# Reading a minibinder interface, swap by swap

The target is a sea urchin (Euechinoidea) protein with a lipocalin/cytosolic fatty-acid binding domain, possibly shown here only in part: MVSVDLSGSWKLVSSENLDKFLKACGVGLVHRTMACKVNPTVDIKQDGGGTFEIATRTPLNKQEMRFKVDEVFKGNIPWEKSDREMKASWEDEKLVIRMMDDVDGSEPVFARYIDGEQLVLAQSKKGVESKRYFQRITQTKERNQ

The starting binder has 68 residues: QEAFKKASEELEEVKELMREVAKDLMEEHRKEMKKADGENEEEVEEEFKEIMKEFMELYKERMKKAQN

Computed backbone of the complex, before any changes:
Amino acid sequence: MVSVDLSGSWKLVSSENLDKFLKACGVGLVHRTMACKVNPTVDIKQDGGGTFEIATRTPLNKQEMRFKVDEVFKGNIPWEKSDREMKASWEDEKLVIRMMDDVDGSEPVFARYIDGEQLVLAQSKKGVESKRYFQRITQTKERNQ
Amino acid sequence: QEAFKKASEELEEVKELMREVAKDLMEEHRKEMKKADGENEEEVEEEFKEIMKEFMELYKERMKKAQN
């Protein structure tokens, strides 16, 4: 199986339809306004055994997910207070994370993939889609001297 | 010295971001007030007070996290 390599340090450069997607998820005005103003940095570590570490940080928050493809894990949706049981799988060269309690297709779905030189986070719920586009950065090579 | 400088810069980033959020919330309030007639203005003000209460609680929470 040939897997896509999502690893690296990534910085948000643009978003599509994020406010409308978050509204469909029941997120209030204050949190939607904040989400649309932040530009997260995402660090992805991926090994050959299908283990991922995805760390997202903004000036306001730090969040981390660790999981293995095809195994159920406890993950957090940023606008929810409680963890959910999730599973990640490869679907058409996309790393897709689905909610284990999604019986009718109404729960959020998160897909990460490479499009050209960008990492794309596609998020959907009940037909409302948002995409967030990230550019690779060289944060580990940056000098502060 | 470097730890103080880094912590100060992170704190200032959070403050600047929250100022931008507050600015957007105030602009939404101005738009809501323009749409309101005389009898609806009190409801719009009360809703805005609740929105700003939520904003201030979130601001305090994020400031604490930024210091850690």
């Amino acid at each position: 199986m040939v897997s896509v390599d999502l690893s690296g340090s990534w910085k948000l450069v643009s978003s599509e339809n994020l406010d409308k997607f978050l509204k469909a998820c029941g997120v209030g005005l204050v949190h939607r306004t904040m989400a649309c103003k932040v530009n997260p940095t995402v660090d992805i570590k991926q090994d050959g055994g299908g283990t991922f570490e995805i760390a997202t940080r903004t000036p306001l928050n730090k969040q981390e997910m660790r999981f293995k493809v095809d195994e159920v894990f406890k993950g957090n949706i940023p606008w929810e207070k409680s963890d959910r049981e999730m599973k990640a799988s490869w679907e058409d060269e996309k790393l897709v994370i689905r909610m284990m309690d999604d019986v009718d297709g109404s729960e959020p779905v998160f897909a990460r993939y490479i499009d050209g030189e960008q990492l794309v986070l596609a998020q959907s719920k009940k037909g409302v889609e948002s995409k967030r586009y990230f550019q690779r950065i060289t944060q580990t090579k940056e000098r502060n001297q | 010295q470097e730890a103080f400088k880094k912590a100060s810069e992170e704190l200032e980033e959070v403050k600047e971001l929250m100022r931008e959020v507050a600015k957007d919330l105030m602009e939404e309030h101005r738009k809501e007030m323009k749409k309101a007639d005389g009898e609806n203005e009190e409801e719009v003000e009360e809703e805005f007070k609740e929105i700003m209460k939520e904003f201030m609680e979130l601001y305090k929470e994020r400031m604490k996290k930024a210091q850690n």

Two binder helices face a site that includes the target's helical residues L29, V30, H31, T33, M34 and K37, its loop residues V38, P59 and L60, and strand residue N61. All structures and binding effects here are computed rather than measured, so they may be mistaken. Every swap is made in the binder, starting from the best design so far.

## 1. Position 25

L25, in the first helix, rests against the target's L29 and V30. What follows from L to H at position 25?

The mutant ranks lower and is dropped. The model cannot place it confidently on the target, probably because a polar ring is a poor partner for two hydrocarbon side chains.

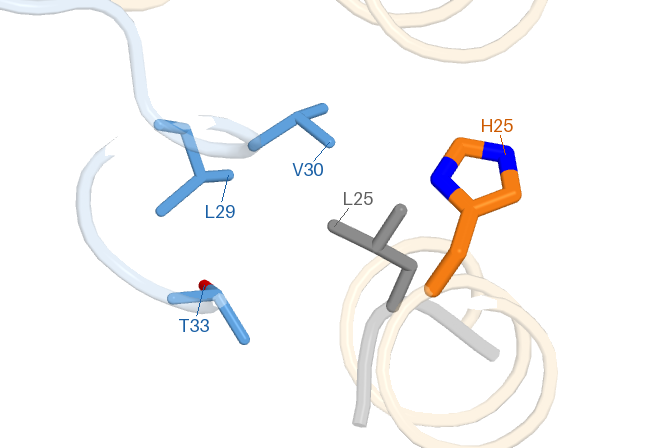
L to H at position 25 is shown near target L29, V30 and T33, with the old side chain gray, the new one orange and target residues blue. Here and below, any dashes link polar atoms that lie close in one sampled model; the text goes by what most predictions agree on, which may be fewer bonds.

## 2. Position 13

E13, also in the first helix, lies against target P59. How does E to I at position 13 fare?

The modelled interaction gets stronger, making this the best design so far. I13 touches the same proline, whose nonpolar ring likely suits a hydrocarbon neighbor better than a charged one.

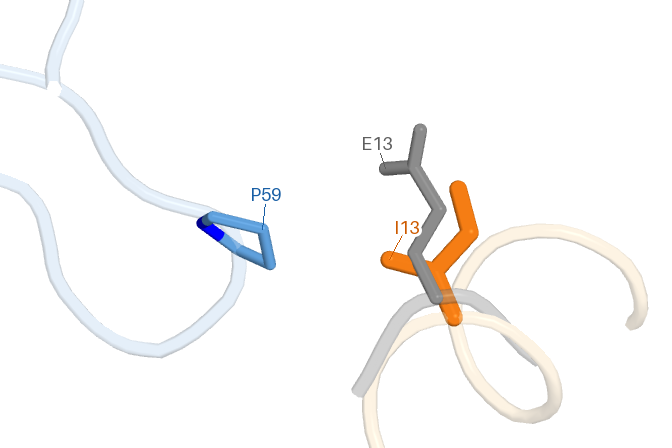
E to I at position 13 is shown beside target P59.

## 3. Positions 25 and 58

L25 meets target L29 and V30, while L58, in the second helix, meets target M34. What happens with L to W at position 25 and L to F at position 58?

This mutant ranks far lower and is discarded. No reliable bound arrangement emerges. The bulky rings may crowd the interface, though neither swap can be blamed individually.

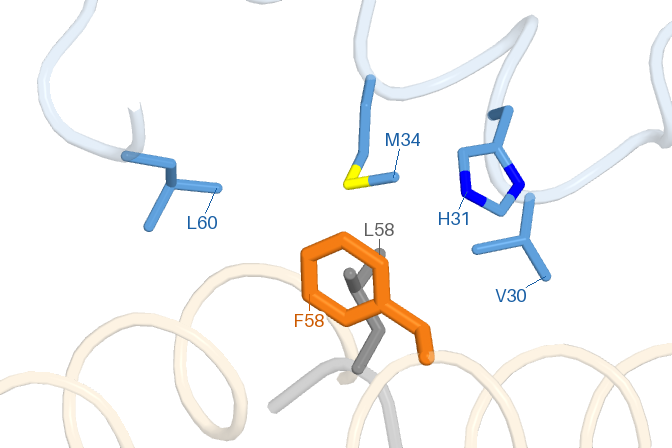
L to F at position 58 is shown with target V30, H31, M34 and L60.

## 4. Position 14

V14, in the first helix, touches target L60. What does V to A at position 14 do?

By the model, the mutant is more likely to bind, and it becomes the best design so far. A14 touches target P59 instead. The binder's M18 and R62 gain contact with target M34, while its L17 leaves target K37 and V38. The smaller side chain may let the helices settle into a better fit.

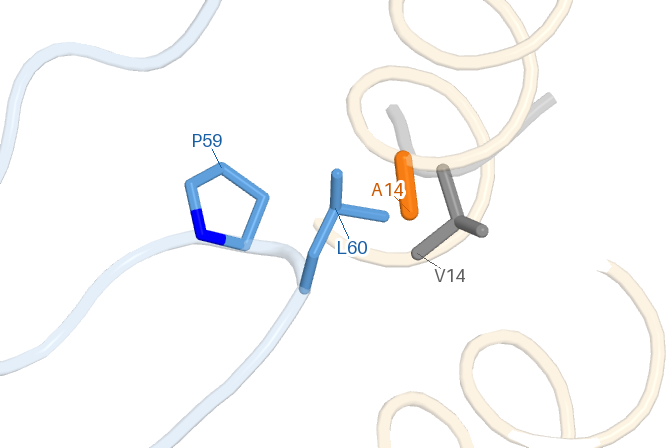
V to A at position 14 is shown with target P59 and L60.

## 5. Position 49

K49, in the second helix, has no lasting contact with the target. Does K to R at position 49 matter?

The ranking is about the same, so K49 stays. Arginine makes no lasting contact either, and it preserves the positive charge.

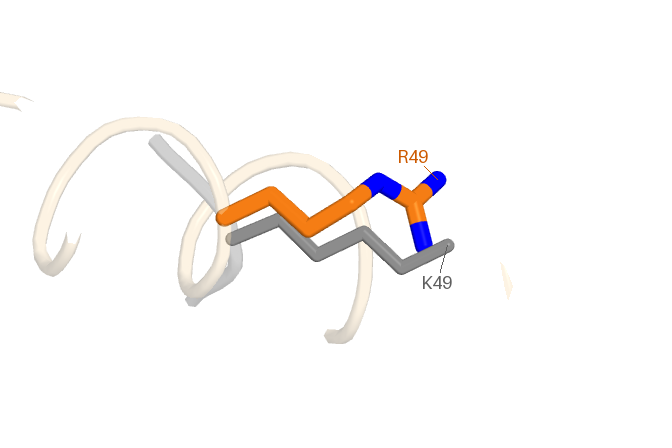
K to R at position 49 is shown, with no target residue near enough to draw.

## 6. Position 58

L58 lies against target H31 and M34. What comes of L to A at position 58?

The modelled interaction hardly changes, and the swap is not kept. A58 still reaches target M34 but not H31. The binder's A14 also loses target P59, and its D24 no longer nestles against target K37. Leucine's full bulk seems dispensable here.

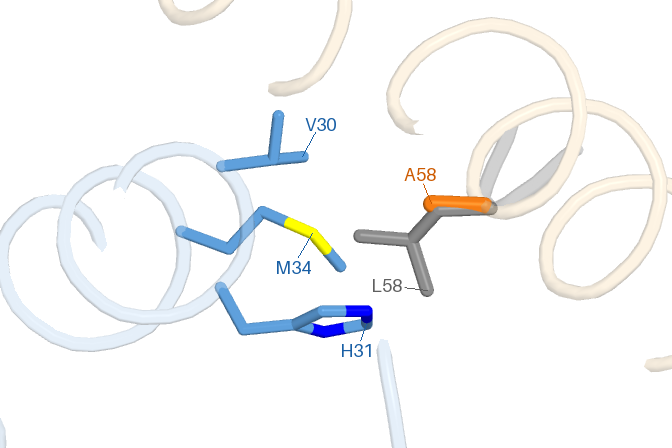
L to A at position 58 is shown with target V30, H31 and M34.

## 7. Positions 20 and 62

E20, in the first helix, touches target K37, and R62, in the second, spans target M34, L60 and N61. How do E to Q at position 20 and R to N at position 62 play out?

The mutant ranks lower and is set aside. Q20 still touches target K37, but N62 retains only L60. The binder's A14 loses target P59, and its M18 loses target M34 and L60. Asparagine's shorter reach could explain this, although the lost charge at position 20 may also contribute.

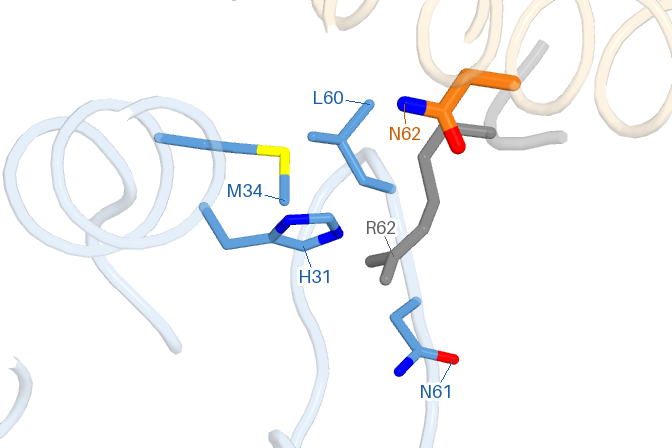
R to N at position 62 is shown with target H31, M34, L60 and N61.

## 8. Position 63

M63, in the second helix, only grazes target L60. What is the effect of M to N at position 63?

The model finds this mutant far less likely to bind, so M63 stays. N63 has no lasting target contact. The binder's I51 gains target V30, while its R62 loses target M34 and hydrogen-bonds to the backbone of target P59. These shifts do not explain so large a drop. Perhaps methionine supports the binder's own fold, and asparagine is generally poor in helices.

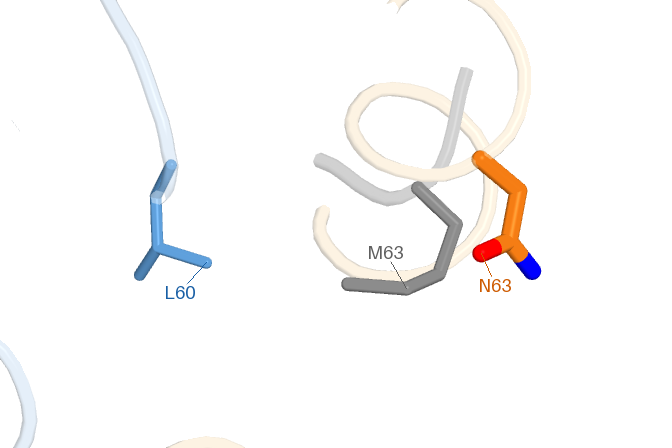
M to N at position 63 is shown near target L60.

## 9. Positions 18 and 58

M18, in the first helix, contacts target M34 and L60, and L58 contacts target H31 and M34. Where do M to L at position 18 and L to I at position 58 leave the design?

It ranks about level, and neither swap is adopted. L18 keeps only target L60, while I58 keeps both partners. The binder's F55 gains target M34 as its R62 loses it and hydrogen-bonds to the target's P59 backbone. Binder L17 loses target L60. Both swaps preserve nonpolar character, so the gains and losses may cancel.

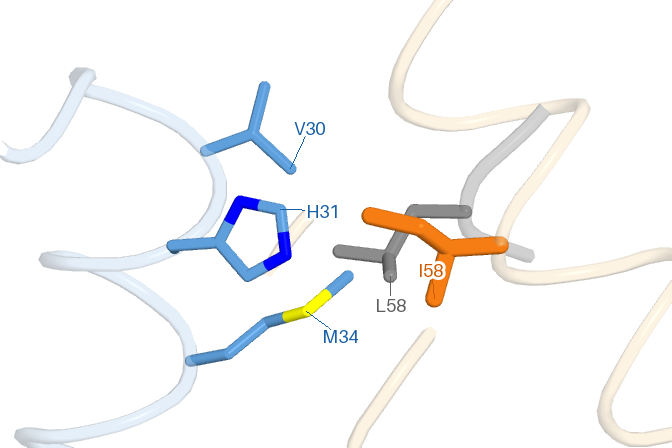
L to I at position 58 is shown with target V30, H31 and M34.

## 10. Positions 14 and 21

A14 touches target P59, and V21, further along that helix, sits against target T33, M34 and K37. What about A to V at position 14 with V to D at position 21?

The mutant ranks far lower and is rejected. Its placement on the target is uncertain. Earlier designs with V14 could be placed, which points to aspartate as the main problem. Burying its charge against target M34 is probably costly, even with K37 nearby.

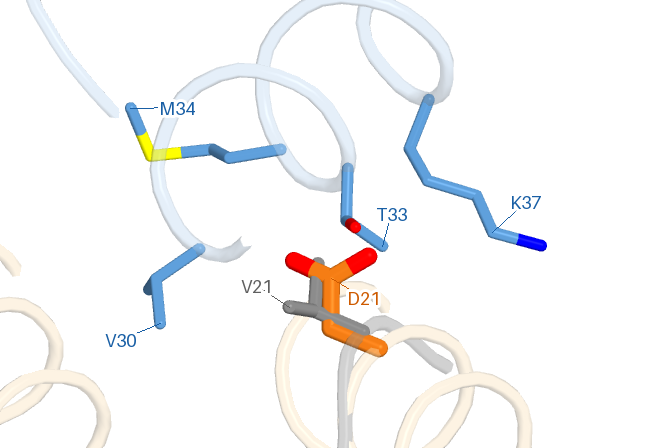
V to D at position 21, overlaid on the earlier design's pose, is shown with target V30, T33, M34 and K37.

## 11. Positions 14 and 55

A14 meets target P59, and F55, in the second helix, meets target V30. What results from A to V at position 14 and F to L at position 55?

The modelled interaction gets weaker, and both swaps are dropped. V14 touches target P59 and L60, and L55 keeps V30. Among other shifts, the binder's L17 trades target P59 for V38, and its M18 loses target L60. Restoring valine undoes a helpful swap, so L55 need not be responsible.

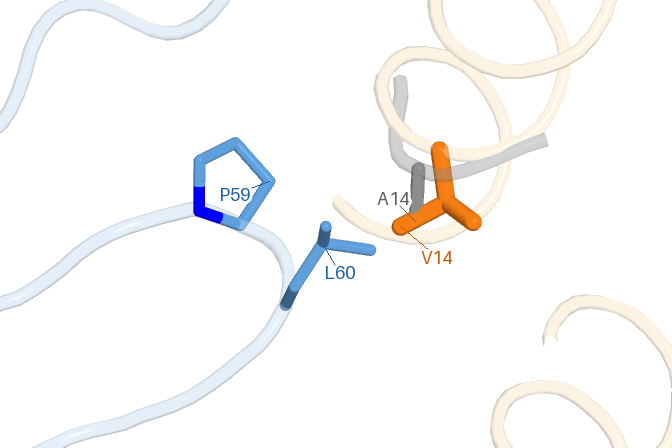
A to V at position 14 is shown with target P59 and L60.

## 12. Positions 14 and 55

Again A14 starts against target P59 and F55 against target V30. How does A to V at position 14 fare alongside F to R at position 55?

This mutant is far less likely to bind, by the model, and is not kept. It has no dependable bound pose. Since it differs from the previous mutant only at position 55, arginine accounts for the extra damage, likely by bringing a charge against nonpolar target V30.

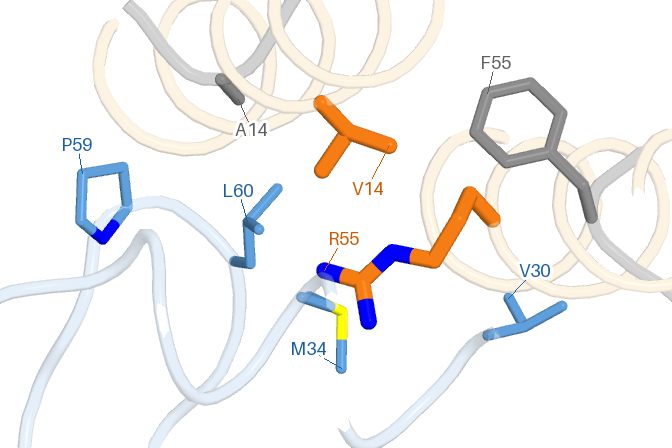
F to R at position 55 and A to V at position 14, overlaid on the earlier design's pose, are shown with target V30, M34, P59 and L60.

## 13. Position 17

L17, in the first helix, leans on target P59 and L60. What does L to Q at position 17 bring?

The ranking falls sharply, so leucine stays. Q17 retains only target P59, while the binder's M18 loses target M34 and its E20 loses target K37. A polar amide probably covers this greasy loop poorly.

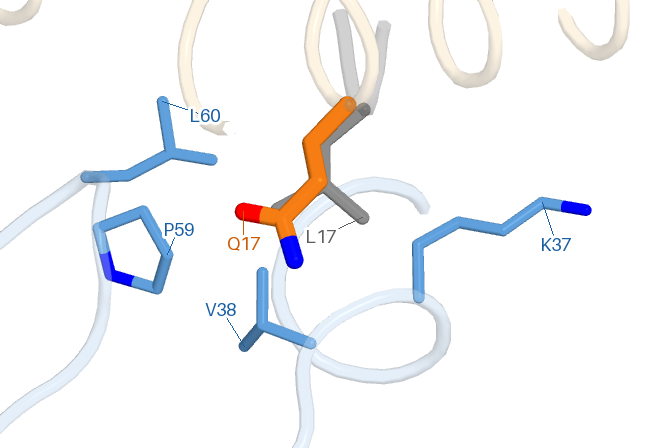
L to Q at position 17 is shown with target K37, V38, P59 and L60.

## 14. Position 17

With L17 still against target P59 and L60, what happens on swapping L to D at position 17?

The modelled interaction gets much weaker, and the mutant is discarded. D17 touches target V38 and L60, while the binder's D24 loses target T33 and its L58 loses target H31. Together with the glutamine result, this suggests that the position needs nonpolar chemistry, and that touching alone is not enough.

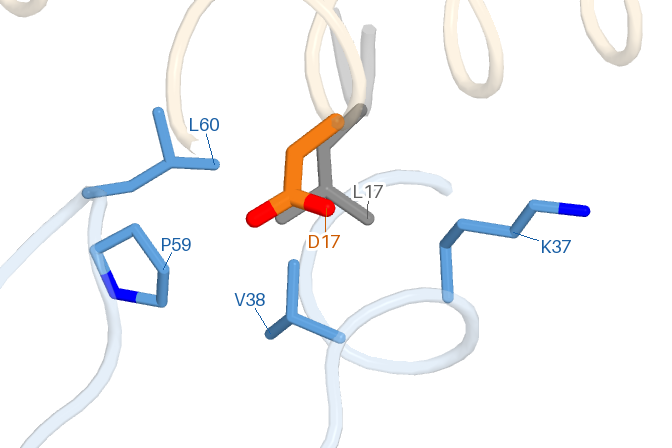
L to D at position 17 is shown with target K37, V38, P59 and L60.

## 15. Position 6

K6, early in the first helix, makes no steady target contact. How does K to R at position 6 turn out?

Predicted binding is essentially unchanged, and K6 remains. R6 likewise finds no steady partner, so the target probably senses little difference.

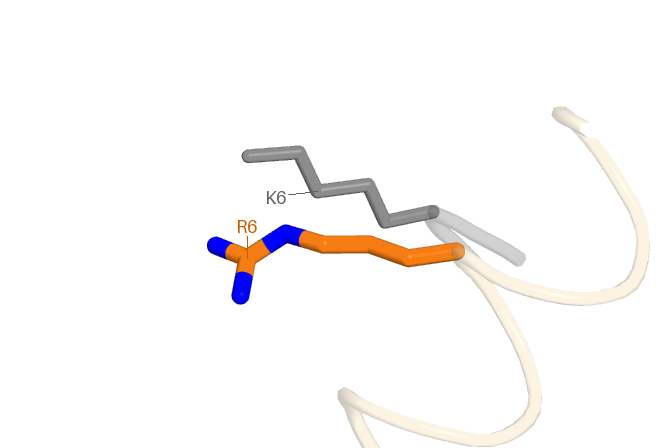
K to R at position 6 is shown, with no target residue near enough to draw.

## 16. Positions 51 and 58

I51, in the second helix, brushes target L29 and V30, while L58 contacts target H31 and M34. What follows from I to T at position 51 and L to V at position 58?

The mutant ranks about the same and is not adopted. T51 brushes the same pair, and V58 keeps target M34 while trading H31 for V30. A marginal contact and a tolerant position apparently absorb these changes.

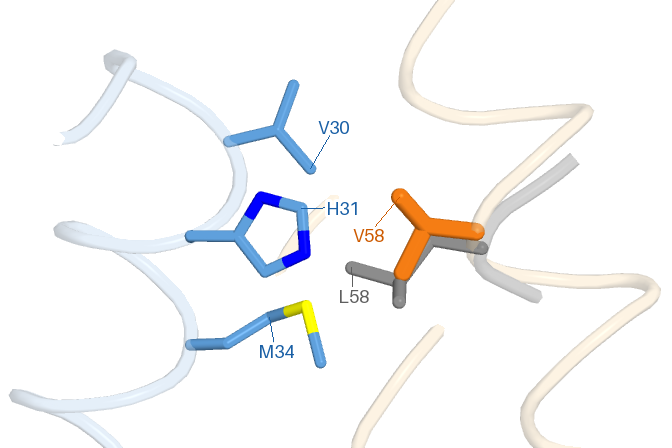
L to V at position 58 is shown with target V30, H31 and M34.

## 17. Positions 20 and 28

E20 rests on target K37, and E28, in the same helix, only skims target L29. What do E to S at position 20 and E to R at position 28 do?

The mutant ranks higher and becomes the best design so far. S20 touches target K37 and hydrogen-bonds to it, while R28 lies against target L29. The binder's I51 also settles onto target L29, and its D24 loses target T33. Serine's hydroxyl and arginine's long hydrocarbon stem could each help, but their effects cannot be separated.

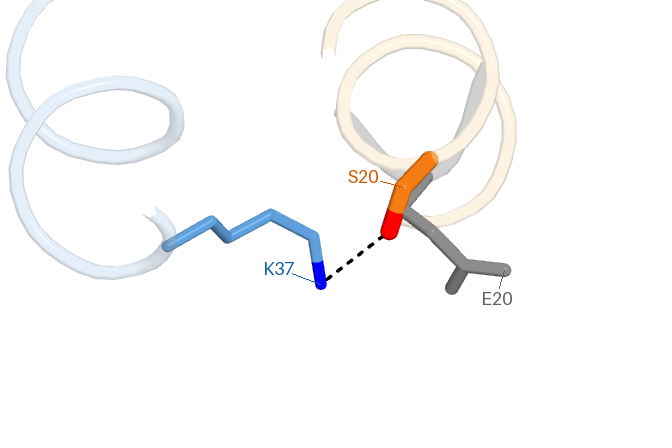
E to S at position 20 is shown beside target K37.

## What this target wants

The overall best design carries I13, A14, S20 and R28. It ranks far higher than the start, and its interface is predicted with confidence.

Its sequence is: QEAFKKASEELEIAKELMRSVAKDLMERHRKEMKKADGENEEEVEEEFKEIMKEFMELYKERMKKAQN

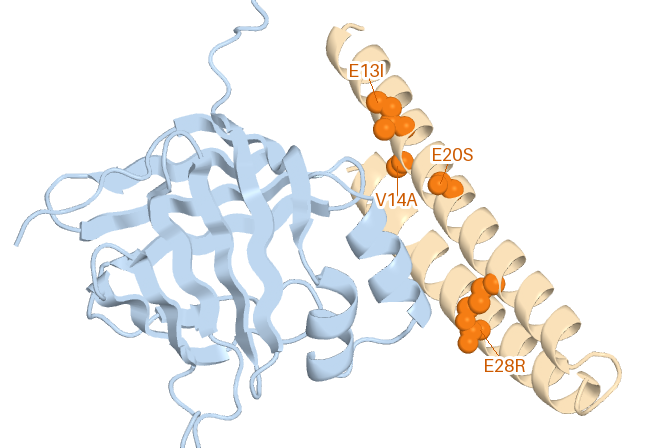
The final complex is shown with the target pale blue, the binder pale orange and side chains that differ from the start as orange spheres.

At the target's P59 and L60 loop, the predictions favor nonpolar binder residues: isoleucine at 13, a small alanine at 14 and leucine at 17. Along the target's helical patch, they favor V21 against T33 and M34, L25 against L29 and V30, and F55 against V30. The binder's M18 and R62 bridge target M34 and L60, while position 58 appears to accept aliphatic side chains of several sizes.

Polar links complete the modelled interface. Binder S20 hydrogen-bonds to target K37, binder D24 forms a salt bridge with it, and binder K65 hydrogen-bonds to target N61. The predictions favor S20 together with R28, which covers target L29, and they favor keeping M63 despite its slight contact.

They disfavor polar or charged replacements at binder positions 17, 21, 25 and 55, asparagine at 63, large rings at 25 and 58 together, and Q20 paired with N62.